# A nanobody against CysO-cysteine peptidase

The nanobody covers a surface of CysO-cysteine peptidase where a helix presents leucines, a tyrosine and an aspartate beside a polar loop. All structures and binding effects described here are inferred by computation rather than observed.

Target sequence: MLTITQALHDQIVAHARQDHPDEACGVVAGPVGSGRPERFIPMLNAARSPTFYEFDSGDLLKLYREMDDRDEEPVVIYHSHTATEAYPSRTDISYANEPGAHYVLVSTADTDDAGPFQFRSFRIVDGEVTEEEVKIVEAYG

Starting nanobody: QVQLQESGGGLVQAGGSLRLSCAVSGISLPIYRFYWYRQAPGKQRELVAIILFGDRTLYADSAKGRFTISRDNTKNTVYLQMDNLKPEDTAVYYCNARRGGDQYWGQGTQVTVSS

Predicted starting complex, target first:
């Protein structure tokens, strides 16, 4: 189960909408071992693509350096799909380098007011994908 | 106990190559991120390269294109291949392993690049 604040959920969604029709991506860092996403870190999609995302290696190195300096780890790794449902592709699974993280997908393909916005969370461990519940809270207890 | 032991340092002429090894015991390689740092005399320790879970590699600008981090899980060893070495690469090189709150350091190996 992923527990995430409404504020962080809304920041991820806003980034996905802003970058549409390109895929958005980023990280939400939290204290090591906490499982609590706390610090929103939107990142440039180096692929600049509506069908693929990629973190720039230099940006990713800076991210790990900064997180290590703060005693943080990636709690959420997110990206958006712009034409398909919020489910990880084969390529997304092969890019999953953090088995301890929650992989969050947002779909901007269905944005009408009548349909729910897709915001889904997955664990990706050794190439196996497991969907998990998302619980949205106002603040952490 | 957890031990990281670097080796393969030494004296080399500019333009030459060295391969550093970090022999690992007491932890399982595939579930840790591994880092190479270096520290020149009078300088702050700097990050050179990272190998993530799933073997994605990241490089500082000073190392990109010349250095290659890798690991061999069957030998419990992490490597840094250093090519086209320059005098400014002279430093003590340290291997570091991290997973969540766990962090382990090696004792370092000296690399000296002569012009």
């Amino acid at each position: 189960m992923l527990t995430i604040t409404q504020a962080l959920h809304d920041q991820i969604v806003a980034h996905a909408r802003q970058d549409h029709p390109d895929e958005a991506c980023g990280v939400v860092a939290g204290p090591v071992g906490s499982g609590r996403p706390e610090r929103f870190i939107p990142m440039l999609n180096a692929a600049r693509s509506p069908t693929f995302y990629e973190f720039d290696s230099g940006d990713l190195l800076k991210l790990y350096r900064e997180m290590d300096d703060r005693d943080e780890e990636p709690v959420v790794i997110y990206h958006s799909h712009t034409a398909t449902e919020a489910y990880p592709s084969r390529t997304d699974i092969s890019y999953a380098n953090e088995p301890g993280a929650h992989y969050v997908l947002v779909s901007t393909a269905d944005t009408d007011d009548a349909g729910p916005f897709q915001f889904r969370s997955f664990r990706i461990v050794d190439g196996e994908v497991t969907e998990e519940e998302v619980k949205i809270v106002e603040a952490y207890g | 106990q957890v031990q990281l032991q670097e080796s393969g340092g030494g004296l080399v002429q500019a333009g030459g190559s060295l391969r550093l090894s970090c022999a690992v015991s007491g932890i399982s390689l595939p579930i840790y991120r591994f880092y190479w740092y270096r520290q020149a005399p009078g300088k702050q320790r700097e990050l050179v390269a990272i190998i993530l879970f799933g073997d994605r590699t990241l490089y500082a600008d000073s190392a990109k294109g010349r250095f290659t981090i890798s690991r061999d899980n069957t030998k419990n060893t992490v490597y840094l291949q250093m090519d086209n070495l320059k005098p400014e690469d002279t430093a003590v090189y340290y291997c570091n392993a991290r997973r969540g709150g766990d962090q382990y350091w090696g004792q370092g190996t000296q690399v000296t690049v002569s012009s």

Numbering is sequential along each chain, with no antibody scheme. Binder L47, I50, L52 and L58 lie against the helix, at target L60, L61 and Y64. Binder R33, Y35 and R98 meet target D68, while binder F53 rests on the loop at target N97.

Every mutation is in the binder. Each mutant is compared with its parent, the best design so far, which stays in place unless bettered.

## CDR2 and the adjoining loops

The F53→Q mutant should bind about as well as the parent. Phenylalanine in CDR2 lies against target N97, E98 and P99. Glutamine keeps only the P99 packing and the backbone hydrogen bond to N97, which suggests that the ring is dispensable.

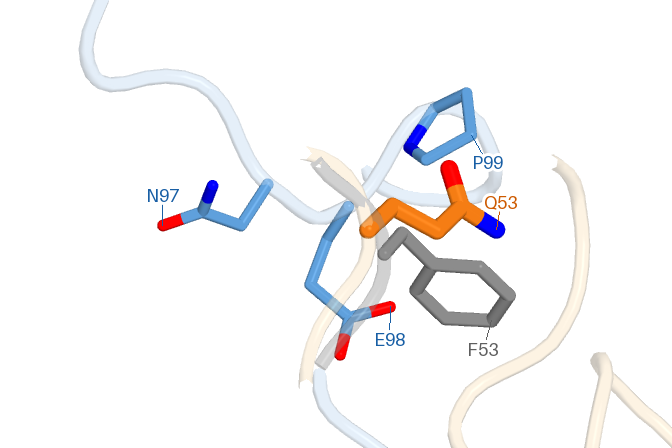
F53→Q beside target N97, E98 and P99, with the old side chain gray, the new one orange and target residues blue. Here and below, any dashes link polar atoms that lie close in one sampled model; the discussion ignores those that don't recur across predictions.

R33→F, I50→L and G100→S together: probable severe impairment. No reliable complex emerges. In the parent, R33 packs on target Y64 and forms salt bridges with D68 and E98, I50 touches target L61, and G100 in CDR3 grazes target V32 and E73. Phenylalanine cannot form salt bridges, but any of the three mutations could contribute.

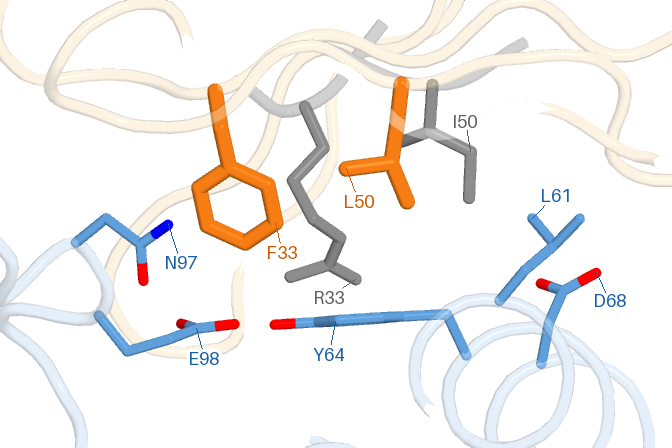
R33→F and I50→L near target L61, Y64, D68, N97 and E98.

When L52→W, L58→N and G100→N are modeled, the complex is greatly destabilized. Its arrangement becomes uncertain. The parent's L52 fits against target Y64 and N97, and L58 covers target S57, L60 and L61. A bulky ring may crowd the first site, and a polar amide may suit the second poorly.

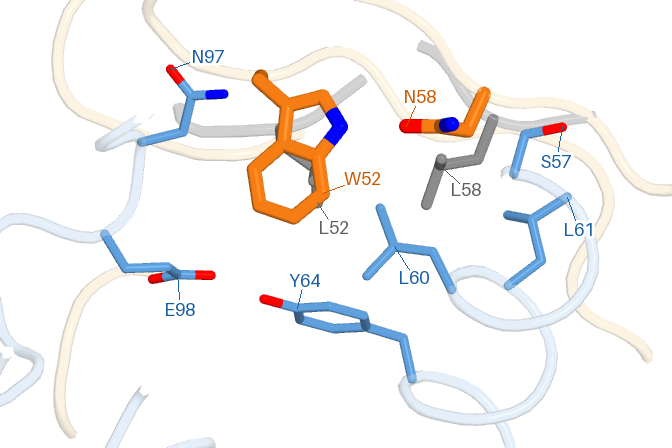
L52→W and L58→N among target S57, L60, L61, Y64, N97 and E98.

## CDR1, CDR3 and the acidic patch

The F34→M mutant should bind more avidly than the parent, and it becomes the new parent. Neither residue makes steady contact with the target, so contacts do not explain the gain. An indirect effect on the neighboring R33 and Y35 is conceivable.

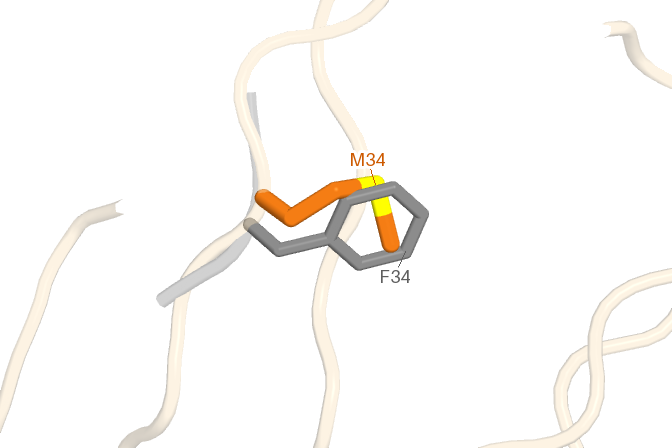
F34→M, with no target residue close enough to draw.

R98→K in CDR3: probably a wash. Lysine packs against target D68 and forms a salt bridge with it, just as arginine does. Either positive side chain appears to serve, and the parent keeps arginine.

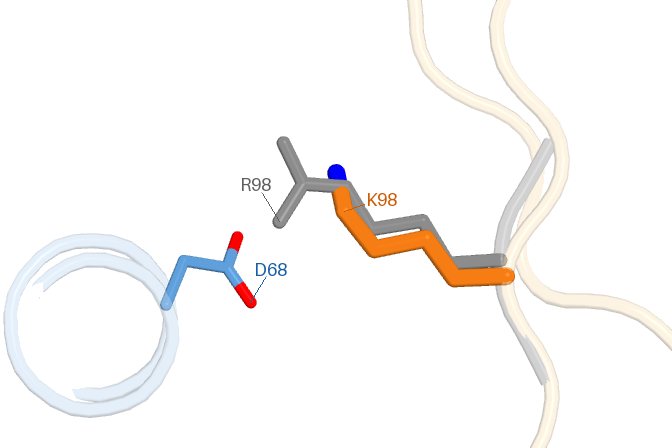
R98→K beside target D68.

When R33→A is modeled, the complex is greatly destabilized. No dependable binding arrangement remains. Alanine lacks both the long stem that lies on target Y64 and the charge that pairs with target E98. This single mutation shows how heavily the predicted interface relies on R33, without separating those two roles.

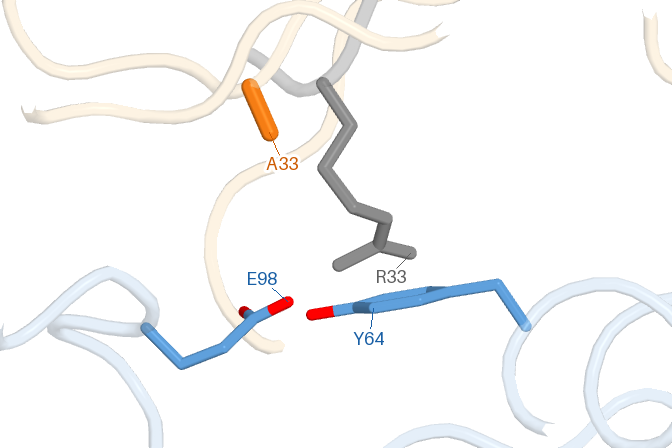
R33→A near target Y64 and E98.

The mutant combining P30→S, R98→K and G101→L should bind more tightly, and all three mutations are carried forward. Position 30 makes no steady contact with either residue, and K98 preserves the salt bridge to target D68. Where glycine only brushes target V32, leucine packs against it. That nonpolar contact is a plausible source of the gain, although P30→S may contribute.

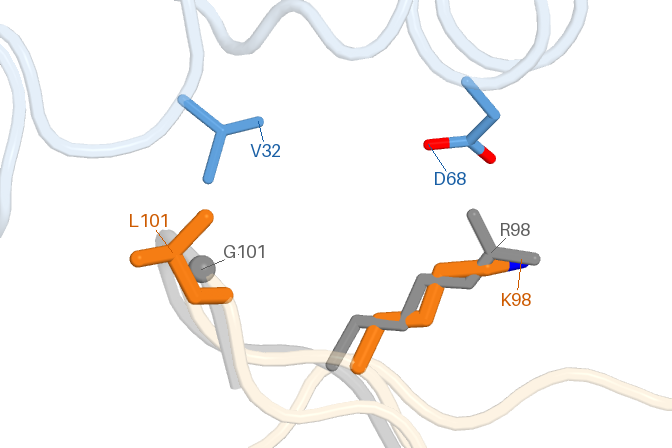
R98→K and G101→L with target D68 and V32.

## The helix face and its borders

Y35→V, L52→V and Y59→F together: probable severe impairment. The nanobody finds no convincing placement. Valine cannot reproduce the hydrogen bond from Y35 to target D68, and at position 52 it has less reach toward target Y64 and N97. Y59 only skims target L61 in the parent. The individual costs are unresolved.

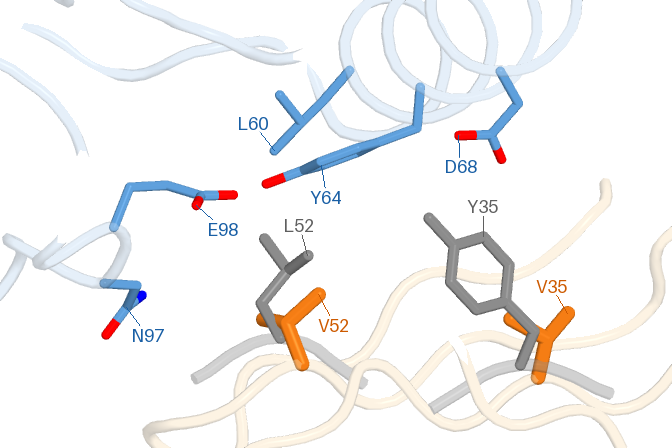
Y35→V and L52→V near target L60, Y64, D68, N97 and E98.

When L52→Y, L58→I and G100→M are modeled, the complex is greatly destabilized. No trustworthy structure is available to inspect. Both original leucines touch target Y64 in this parent, and a ring or altered branching may disturb their fit. Methionine also adds bulk where glycine grazes target V32 and E73.

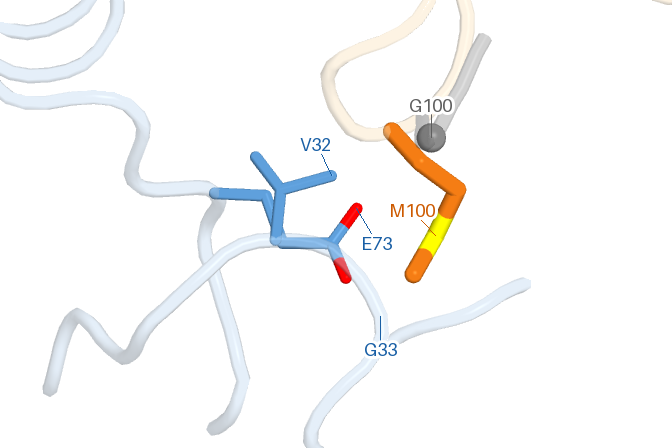
G100→M, laid onto the parent's pose, near target V32, G33 and E73.

The mutant carrying L29→A, R56→L and D102→E should bind much as the parent does. Positions 29 and 102 remain without steady contacts. Leucine 56 keeps arginine's packing on target N97 but loses its hydrogen bonds to target S57 and the F55 backbone. Elsewhere, binder R33 gains a salt bridge to target E73, and binder F53 loses its backbone bond to N97. The R56 hydrogen bonds thus seem expendable, unless other changes offset their loss.

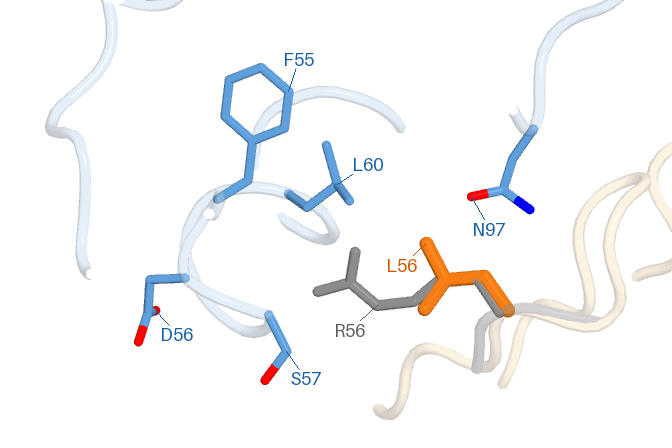
R56→L beside target F55, D56, S57, L60 and N97.

R33→Y, F53→S and G100→F together: probable severe impairment. The complex cannot be modeled with confidence. Tyrosine forfeits the salt bridge to target E98, serine offers target P99 little surface, and phenylalanine may crowd target V32 and E73. Given the alanine result, losing R33 could be sufficient.

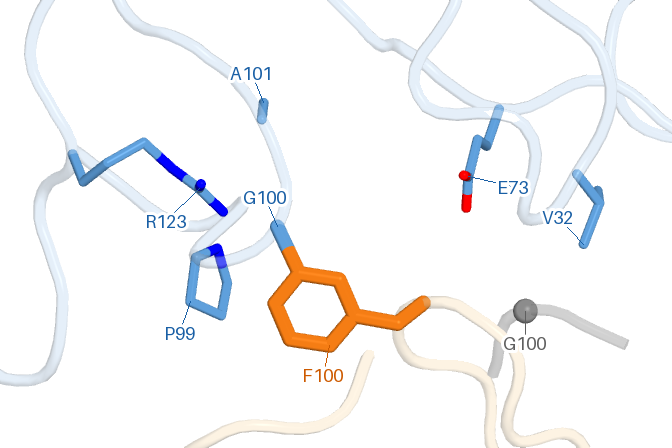
Binder G100→F among the target's V32, E73, P99, G100, A101 and R123.

When F53→V, L58→S and G100→E are modeled, the complex is destabilized. Valine keeps the backbone bond to target N97 but loses P99, while glutamate, like glycine, hardly touches the target. Serine 58 hydrogen-bonds to the backbone of target S57 and L61 and still touches L60 and L61, but no longer packs on S57 or Y64.

Nearby, binder I50 loses target L61 and binder R56 loses its bond to target S57. Binder L52 gains target L60, and binder T57 makes a backbone bond to S57. The new polar bonds apparently fail to compensate for the losses.

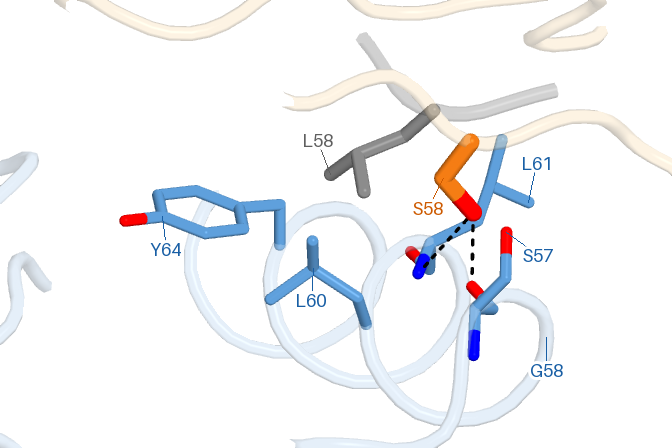
L58→S against target S57, G58, L60, L61 and Y64.

## CDR2 between the helix and the N97 loop

The mutant combining L29→A, I31→D and G54→K should bind more avidly, and it becomes the parent. Neither CDR1 position has steady contacts before or after. Glycine 54 scarcely reaches target N97, whereas lysine packs on it and hydrogen-bonds to the backbone of target I93. Binder F53 loses its backbone bond to N97. Lysine's reach offers the most direct explanation, though its effect is not isolated.

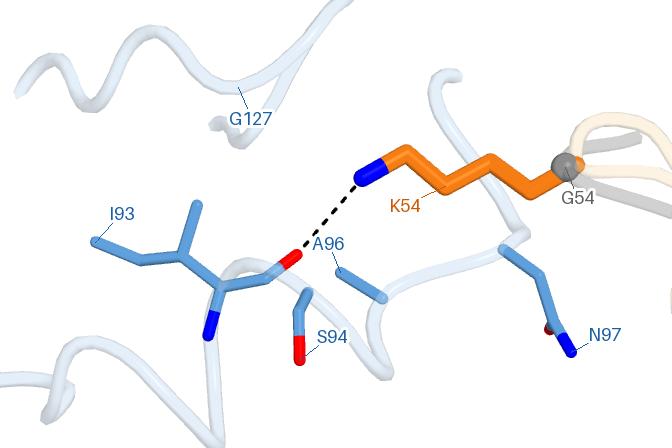
G54→K near target I93, S94, A96, N97 and G127.

L58→V: probable impairment. Leucine spans target S57, L60, L61 and Y64, but the shorter valine reaches only L60 and L61. Binder R56 also trades its hydrogen bonds to target F55 and S57 for packing on N97. Because R56→L was tolerated earlier, reduced coverage of the helix is the likelier cause.

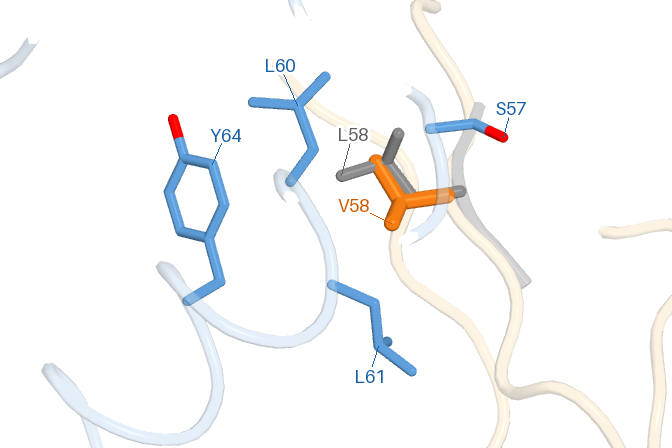
L58→V against target S57, L60, L61 and Y64.

When L52→M, R56→L and L58→M are modeled, the complex is greatly destabilized. Methionine 52 retains target Y64 and N97 and adds E98, while methionine 58 loses only target S57. Leucine 56 replaces the hydrogen bonds to target F55 and S57 with packing on N97. Binder K54 gains a backbone bond to N97, and binder Y35 stops packing on target D68. These modest shifts do not readily explain so large a decline.

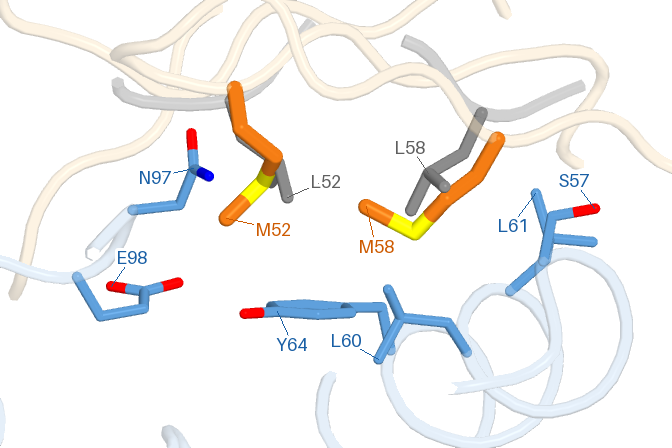
L52→M and L58→M among target S57, L60, L61, Y64, N97 and E98.

The mutant carrying L52→I, F53→M and L58→R should bind far less avidly than the parent. It yields no credible complex. Isoleucine changes the shape presented to target Y64, methionine removes the ring from the N97 loop, and arginine brings charge to a site facing target L60 and L61. Since position 53 tolerated glutamine, the leucine replacements are the stronger suspects.

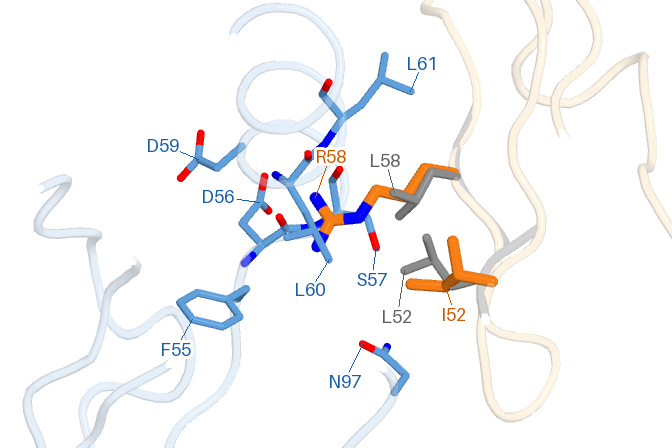
L52→I and L58→R, laid onto the parent's pose, near target F55, D56, S57, D59, L60, L61 and N97.

F53→Y: probably a wash. Tyrosine covers target N97, E98 and P99 as phenylalanine does, and binder K54 gains a backbone bond to N97. The added hydroxyl brings no evident benefit, so phenylalanine stays.

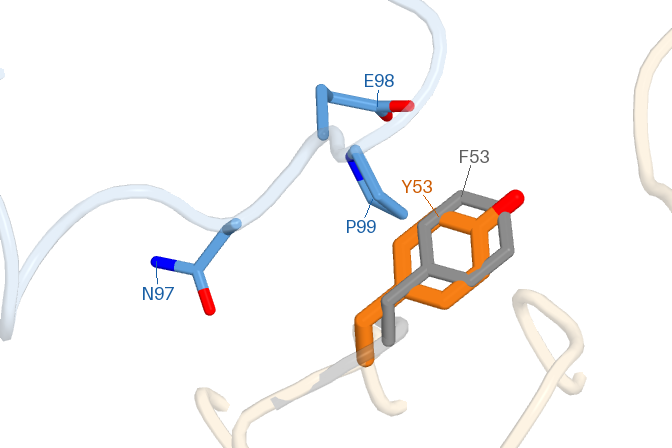
F53→Y beside target N97, E98 and P99.

## The interface as a whole

The best design carries L29→A, P30→S, I31→D, F34→M, G54→K, R98→K and G101→L. It is predicted to bind far better than the starting nanobody, with a confidently modeled interface.

Final nanobody: QVQLQESGGGLVQAGGSLRLSCAVSGISASDYRMYWYRQAPGKQRELVAIILFKDRTLYADSAKGRFTISRDNTKNTVYLQMDNLKPEDTAVYYCNAKRGLDQYWGQGTQVTVSS

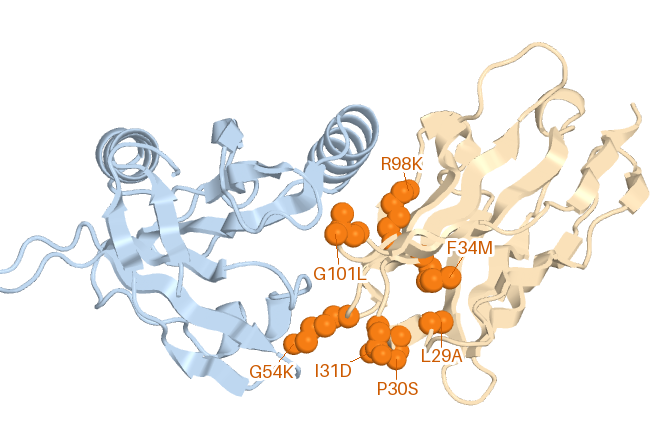
The final complex, with the target pale blue, the binder pale orange and side chains that differ from the start shown as orange spheres.

The predictions favor nonpolar coverage of target L60, L61 and Y64 by binder L47, I50, L52 and L58. Leucine 58 outperforms valine directly. Every mutant replacing L52 fares much worse, although each also carries other mutations.

Around this core, they favor R33 against target Y64 and E98, with Y35 and a positive residue at position 98 meeting target D68. The improved designs add K54 toward target I93 and N97, L101 against target V32 and G33, and M34 for reasons that contacts do not reveal. Position 53 accepts phenylalanine, tyrosine or glutamine.

The changes to avoid are removing R33, shortening L58 and, less certainly, reshaping L52, replacing Y35 or enlarging binder G100, none of which was tested alone.